Student: The target is glucose-inhibited division protein B from Nitriliruptor sp., possibly a single domain: MWLWLVVGFASIALLGCADRSPAEVVSLADLVAEQDAYDGSTVIAEGTVQAHDEPRHFWIEDAGQHRVELFPPDAVADLVGQRIRVTGRFTFRDDRGRGIDIDDLEVLGEAPAAVAPPVAGG
The starting antibody Fv is: VH: EVQLVESGGGLVQPGGSLRLSCAASGYTFSIYSINWVRQAPGKGLEWVGDIIGVRGKTNYNQNFKDRFTISRDKSKNTAYLQMNSLRAEDTAVYYCARLDYPTWGGEGYYYWGQGTLVTVSS VL: DIQMTQSPSSLSASVGDRVTITCRASESIYYWGRNYLNWFQQKPGKAPKLLIYSASSLKSGVPSRFSGSGSGTDFTLTISSLQPEDFATYYCHQDLFRPHAFGQGTKVEIK

Computed backbone of the complex, before any changes:
């Protein structure tokens, strides 16, 4: 069922034609600020891959330390520190936060080292 | 419909080599894992290794001591298991499998091929 | 490496019996709200088939007589009323850590 929703993200793809013009990249700041509005939508987002230690848990992060979790974790496990562009279904849950089920990704290059926001104060 | 089809099994003498293929069909899943799992006659399942992520990181069960190499060709949606220096104890049915899970406790992607038999016998 | 220990290795049962299979992980496989424990059924000459994922979640299309329980290191698969098609070998599987690990299997046979 949910796999169909990822493939069938046509509800938001109706914003534009099916031509090869890219959909607009949504900033992580906007995804955080408007998380309810983007819930269930297919988005294009960019950020630097960050991780916790084992077991694997990964997210993308911007300079403002906005974060969106990435799934499946194995898709990005070898990309920590890389800046990436991901396309996929954005989901927000009150008890778990923000995540993207990845449909596609592109490595954009290496980014400067960043400190993960939850542990940056500590 | 996701399908995994193994091929390349057969009879080989000890010390020989064999290359197995795992063709994935349905959708292109270049970011998902492909796992190799084997089962000796009358025995349980043994994880051999996987290839994950956009860059194709490989992980191995140490029991195979670099005799086995996993690779893939993303343009053909095909993974490979190269087996060298084969021994009688390598006789098994070899399965390829997707063993991935999505966000937030979804069903995940647990798909198996039909298996291909490798017999190592003098 | 994590070892997965299943018990029993085999059992004989009749149609209608309640069957319980246990699986113990050598260290916790709970992480981020999920137990990384799956149960597979395998019939002779066939590939394994998923029954239960995340310790207790039933895969779509699997009969409700199958259930899973447990957390952390100790897990149980229960078949509440065994049917003729349930005579098979059952494997637990952990996919939190690499290498992945399977239990040695439990063969359920007709009495």
């Amino acid at each position: 069922m949910w796999l169909w929703l990822v493939v069938g993200f046509a509800s938001i793809a109706l914003l534009g034609c099916a031509d090869r013009s890219p959909a607009e990249v949504v900033s992580l700041a906007d995804l955080v600020a408007e998380q309810d509005a983007y819930d269930g939508s297919t988005v294009i987002a960019e950020g630097t891959v960050q991780a916790h230690d084992e077991p694997r848990h990964f997210w993308i992060e911007d300079a403002g330390q906005h974060r969106v979790e990435l799934f499946p974790p194995d898709a990005v496990a070898d990309l920590v520190g890389q800046r990436i562009r991901v396309t996929g279904r954005f989901t927000f849950r009150d008890d778990r936060g923000r995540g993207i089920d990845i449909d596609d990704l592109e490595v954009l290059g290496e980014a400067p080292a960043a400190v993960a926001p939850p542990v940056a104060g500590g | 419909e996701v399908q995994l089809v193994e091929s390349g099994g057969g009879l080989v003498q000890p010390g020989g080599s064999l290359r197995l293929s795992c063709a994935a069909s349905g959708y292109t899943f270049s970011i998902y894992s492909i796992n190799w799992v084997r089962q000796a006659p009358g025995k349980g399942l043994e994880w051999v290794g996987d290839i994950i992520g956009v860059r194709g990181k490989t992980n191995y069960n140490q029991n195979f001591k670099d005799r086995f190499t996993i690779s893939r060709d993303k343009s053909k949606n095909t993974a490979y298991l190269q087996m060298n220096s084969l021994r009688a104890e390598d006789t098994a049915v070899y399965y390829c499998a997707r063993l991935d899970y999505p966000t937030w406790g979804g069903e995940g992607y647990y798909y198996w091929g039909q298996g291909t038999l490798v017999t190592v016998s003098s | 490496d994590i070892q997965m220990t299943q018990s029993p290795s085999s059992l004989s049962a009749s149609v209608g019996d309640r069957v319980t299979i246990t699986c113990r992980a050598s260290e916790s496989i709970y992480y981020w709200g999920r137990n990384y424990l799956n149960w597979f059924q395998q019939k002779p000459g066939k590939a394994p088939k998923l029954l239960i994922y995340s310790a207790s979640s039933l895969k779509s299309g699997v009969p409700s007589r199958f259930s899973g329980s447990g957390s952390g290191t100790d897990f149980t698969l229960t078949i509440s009323s065994l049917q003729p098609e349930d005579f098979a070998t059952y494997y637990c599987h952990q996919d939190l850590f690499r290498p992945h690990a399977f239990g040695q299997g439990t063969k359920v046979e007709i009495k």
How does it sit?

Tutor: Every structure and binding effect here is predicted, not measured. H: and L: mark the antibody's heavy and light chains, each numbered sequentially; unprefixed residues are the target's. CDR-H1 and CDR-H2 lie along the short P73–A75 helix and its surroundings, CDR-H3 reaches F71 and D101, CDR-L1 meets P55 and H57, and CDR-L3 approaches D74.

Student: How does H:I52N stack up against the starting design?

Tutor: Far behind in predicted binding. H:I52, in CDR-H2, rests against D74; with asparagine, no reliable pose emerges. The site may need isoleucine's nonpolar bulk.

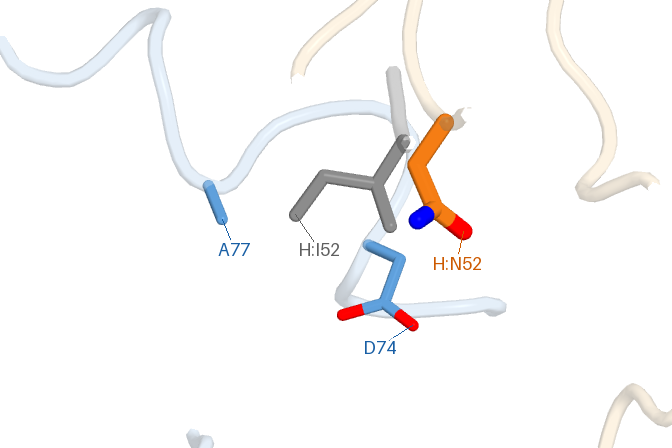
H:I52N near D74 and A77, with the old side chain gray, the new orange and target residues blue. These views use one predicted model apiece and draw its polar contacts as dashes; a bond that most other predictions lack is treated as absent in the text.

Student: Briefly: H:Y32L+H:G53L and binding?

Tutor: Predicted to impair it greatly. H:Y32 lies against P72, and H:G53 hydrogen-bonds to D74, backbone to backbone. The variant's placement is uncertain, and either leucine could be responsible.

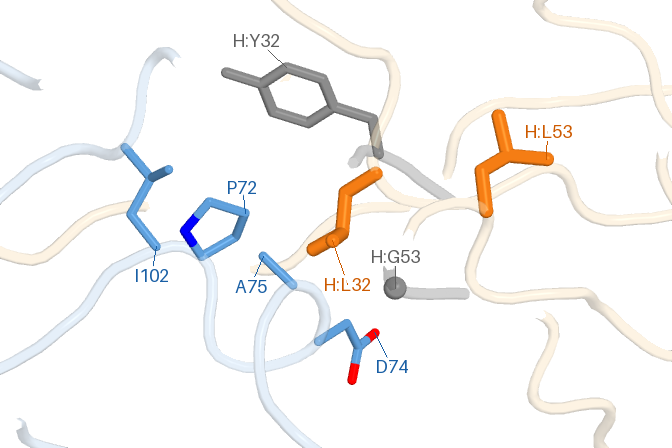
H:Y32L+H:G53L laid onto the parent's pose, near P72, D74, A75 and I102.

Student: What's the verdict on H:Y101R?

Tutor: Indifferent: no real predicted change. Arginine leans on P73 as tyrosine does, so the ring seems dispensable. H:W104 gains contacts while H:T103 loses its backbone bond to D101.

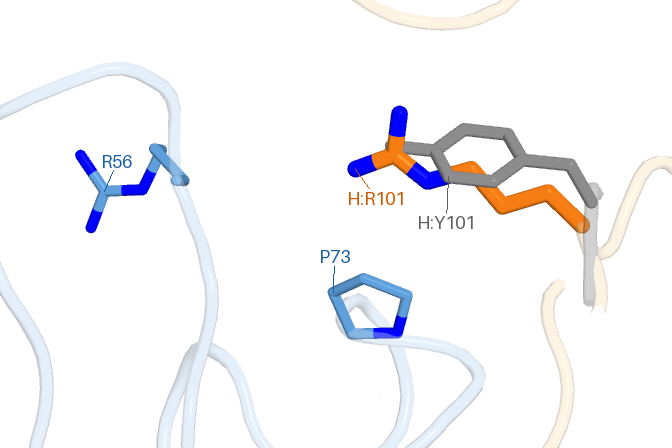
H:Y101R beside R56 and P73.

Student: Does H:I52S+H:T103M increase binding, decrease it or leave it unchanged?

Tutor: Predicted binding decreases sharply, with no dependable pose. Position 52 again turns polar, and methionine lacks the hydroxyl H:T103 offers D101. Their effects can't be separated.

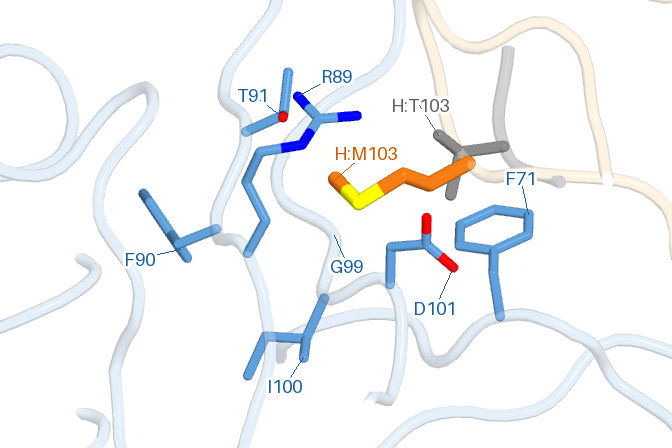
H:T103M near F71, T91 and D101.

Student: With L:R98Q, is binding tightened or loosened?

Tutor: Loosened in the model, and the pose becomes uncertain. Neutral glutamine cannot keep L:R98's salt bridge to D74, which apparently outweighs arginine's repulsion from nearby R56.

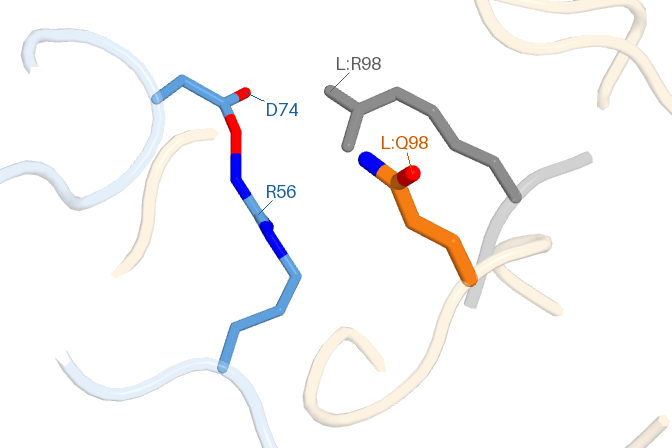
L:R98Q near R56 and D74.

Student: Does H:T103S+L:I29L make a weaker binder?

Tutor: No, a stronger one, by prediction, and it becomes the parent sequence. Serine keeps threonine's F71 contact and hydrogen bonds to D101, while L:Y31 gains a bond to E54's backbone. Light position 29 has no lasting target contact either way. Neither change can be credited alone.

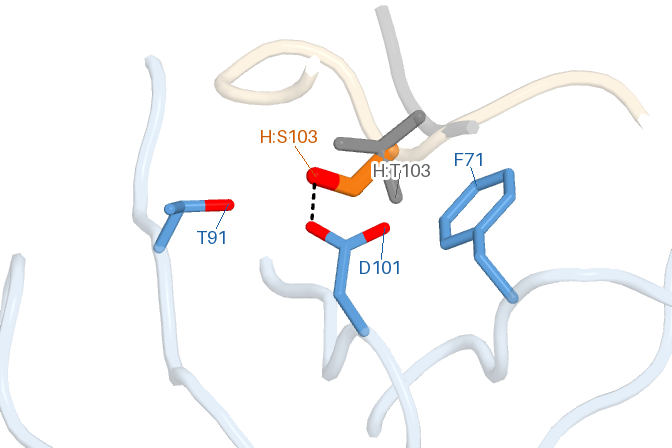
H:T103S among F71, T91 and D101.

Student: How does L:Y36R compare with that parent?

Tutor: Roughly level in predicted binding, so it is not kept. Tyrosine's hydrogen bond to H57 goes, but L:W32 forms one, perhaps compensating.

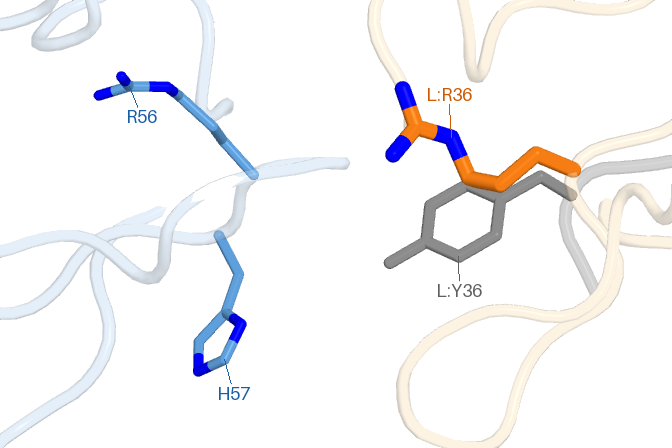
L:Y36R near R56 and H57.

Student: And H:I31T+L:L96F?

Tutor: Predicted to impair binding. The smaller, more polar threonine trades L105 for I102. Phenylalanine touches P55 but gives up leucine's contact and backbone bond with R56. Either loss might matter.

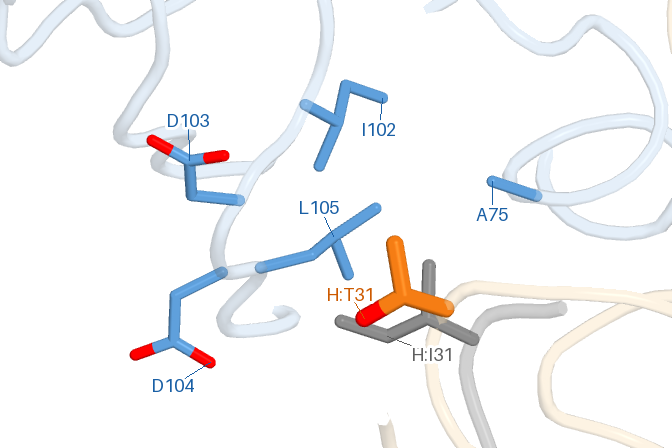
H:I31T near A75, I102 and L105.

Student: What's the verdict on H:S103G+L:R34Y+L:R98S?

Tutor: Unfavorable: weaker predicted binding. Glycine retains only the backbone bond to D101, L:Y34 settles against R96, and L:S98 forfeits the D74 salt bridge. That loss echoes L:R98Q, though this round doesn't isolate it.

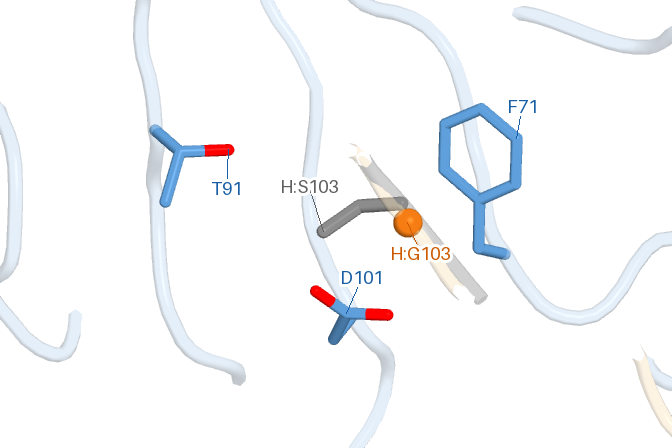
H:S103G beside F71, T91 and D101.

Student: How would you classify binding with H:S103N+L:G33A?

Tutor: Decreased, the model says. Asparagine still reaches F71 and hydrogen-bonds to D101, but the backbone bond there disappears, as does L:G33's to R96. Either change could be the cause.

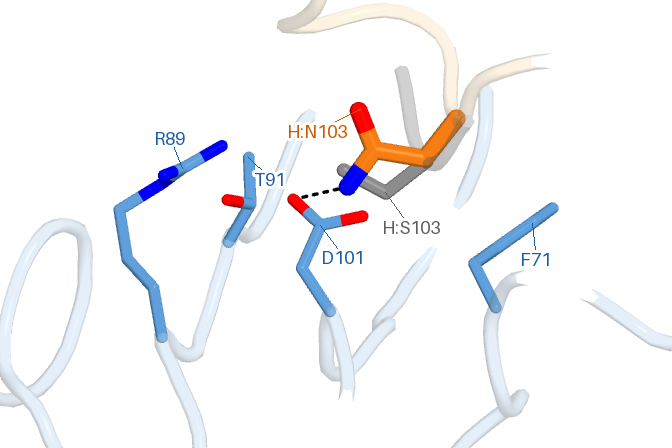
H:S103N among F71, R89, T91 and D101.

Student: Does L:L96G tighten or loosen binding?

Tutor: Tightens it, by the look of the prediction, giving a new parent sequence. Glycine only grazes P55 and R56, yet L:Y31 and L:Y36 now meet P55, and L:F97 meets E54. Removing bulk may let the neighbors settle, although L:Y31 also loses contacts.

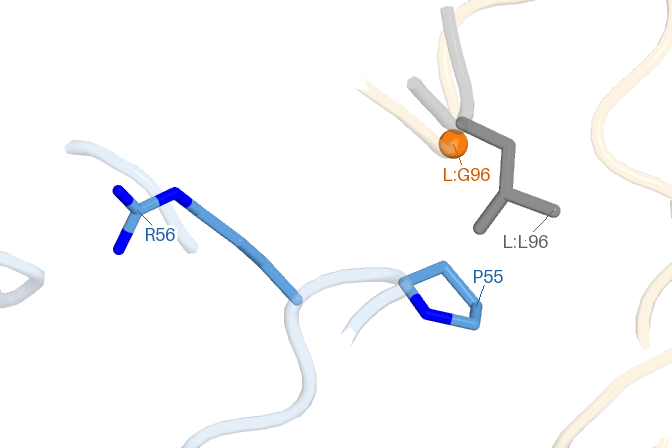
L:L96G beside P55 and R56.

Student: Does H:Y109D+L:G96D weaken binding?

Tutor: No, predicted binding is about unchanged, so the parent stays. L:D96 forms a salt bridge with R56, but the previous round's new contacts vanish, and H:D109 loses tyrosine's faint touch on D101. Gains and losses may cancel.

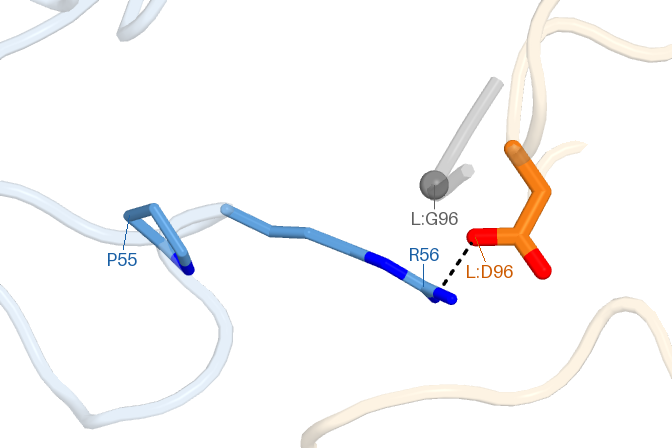
L:G96D beside P55 and R56.

Student: How does H:Y32D stack up?

Tutor: Behind the parent in predicted binding. Aspartate abandons the P72 contact. Aromatic rings stack well against proline, which probably explains the preference for tyrosine.

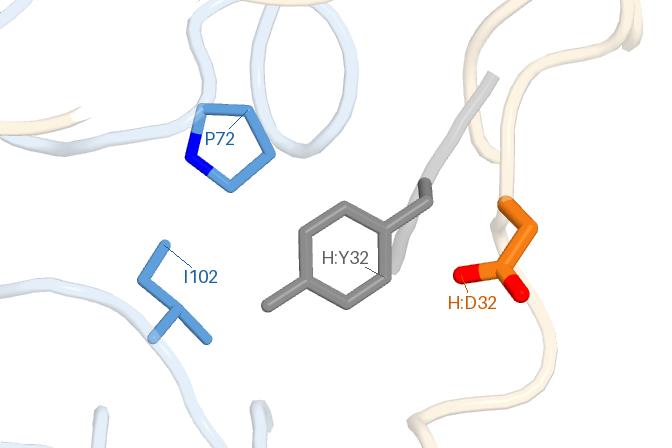
H:Y32D near P72 and I102.

Student: Briefly: H:I31L+H:G105S?

Tutor: Predicted to improve binding, and both carry forward. Leucine extends isoleucine's L105 contact to I102 and D103, plausibly fitting this largely nonpolar patch better. Serine only skims R89, losing glycine's backbone bond. Elsewhere H:G56 bonds to D78 and L:R34 pairs with E69, while H:S103 loses its backbone bond to D101. Credit remains undivided.

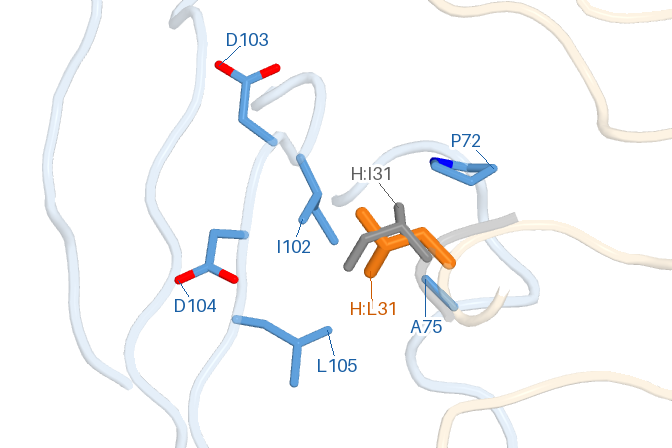
H:I31L near I102, D103 and L105.

Student: What's the verdict on H:V54Y+L:G33S+L:P99A?

Tutor: Favorable: stronger predicted binding, so all are kept. Tyrosine loses valine's backbone bond to D78 but reaches past L79 and L105 to V107, covering more hydrophobic surface. L:S33 hydrogen-bonds to D95's backbone; light position 99 stays off the target. H:I52 shifts toward D78, and H:S33 bonds to D74 as H:G53 lets go. No single change is isolated.

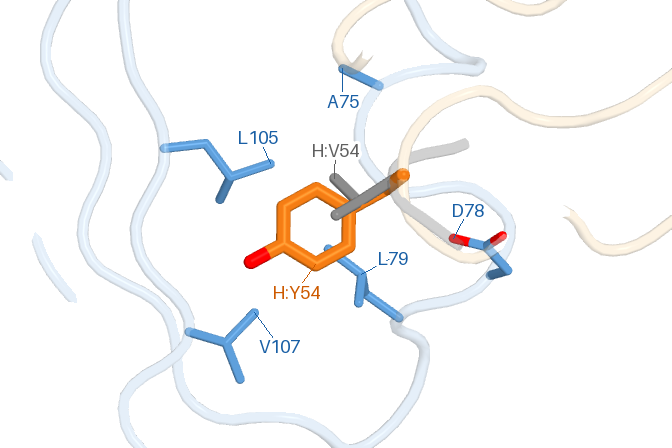
H:V54Y near D78, L79, L105 and V107.

Student: Which design is best overall?

Tutor: This last one, with a confidently modelled interface and far better predicted binding than the start. It carries H:I31L+H:V54Y+H:T103S+H:G105S+L:I29L+L:G33S+L:L96G+L:P99A: VH: EVQLVESGGGLVQPGGSLRLSCAASGYTFSLYSINWVRQAPGKGLEWVGDIIGYRGKTNYNQNFKDRFTISRDKSKNTAYLQMNSLRAEDTAVYYCARLDYPSWSGEGYYYWGQGTLVTVSS VL: DIQMTQSPSSLSASVGDRVTITCRASESLYYWSRNYLNWFQQKPGKAPKLLIYSASSLKSGVPSRFSGSGSGTDFTLTISSLQPEDFATYYCHQDGFRAHAFGQGTKVEIK

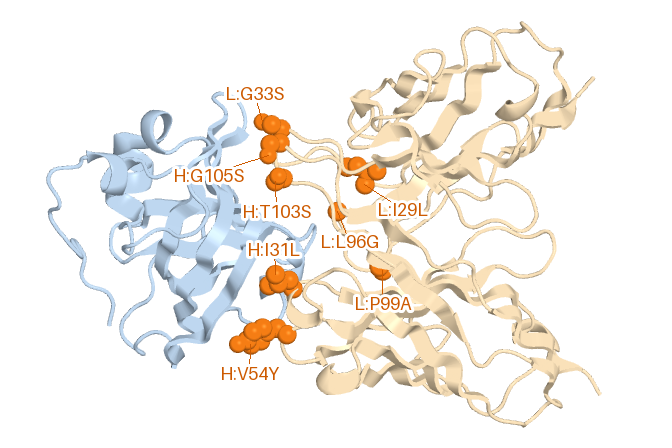
The final complex, target pale blue and binder pale orange, with side chains differing from the start as orange spheres.

Student: So what does this target want?

Tutor: The predictions favor nonpolar H:I52 beside A77 and D78, aromatic H:Y32 against P72, positive L:R98 paired with D74, and tiny L:G96 beside R56. With less certainty, since these changes come in groups, they favor leucine at heavy 31 and tyrosine at heavy 54 over the I102, L105, V107 and L79 surface, and a small hydroxyl at heavy 103 for D101. Heavy 101 and light 36 tolerate arginine. The predictions argue against polar replacements at heavy 52, aspartate at heavy 32, and removing the charge at light 98.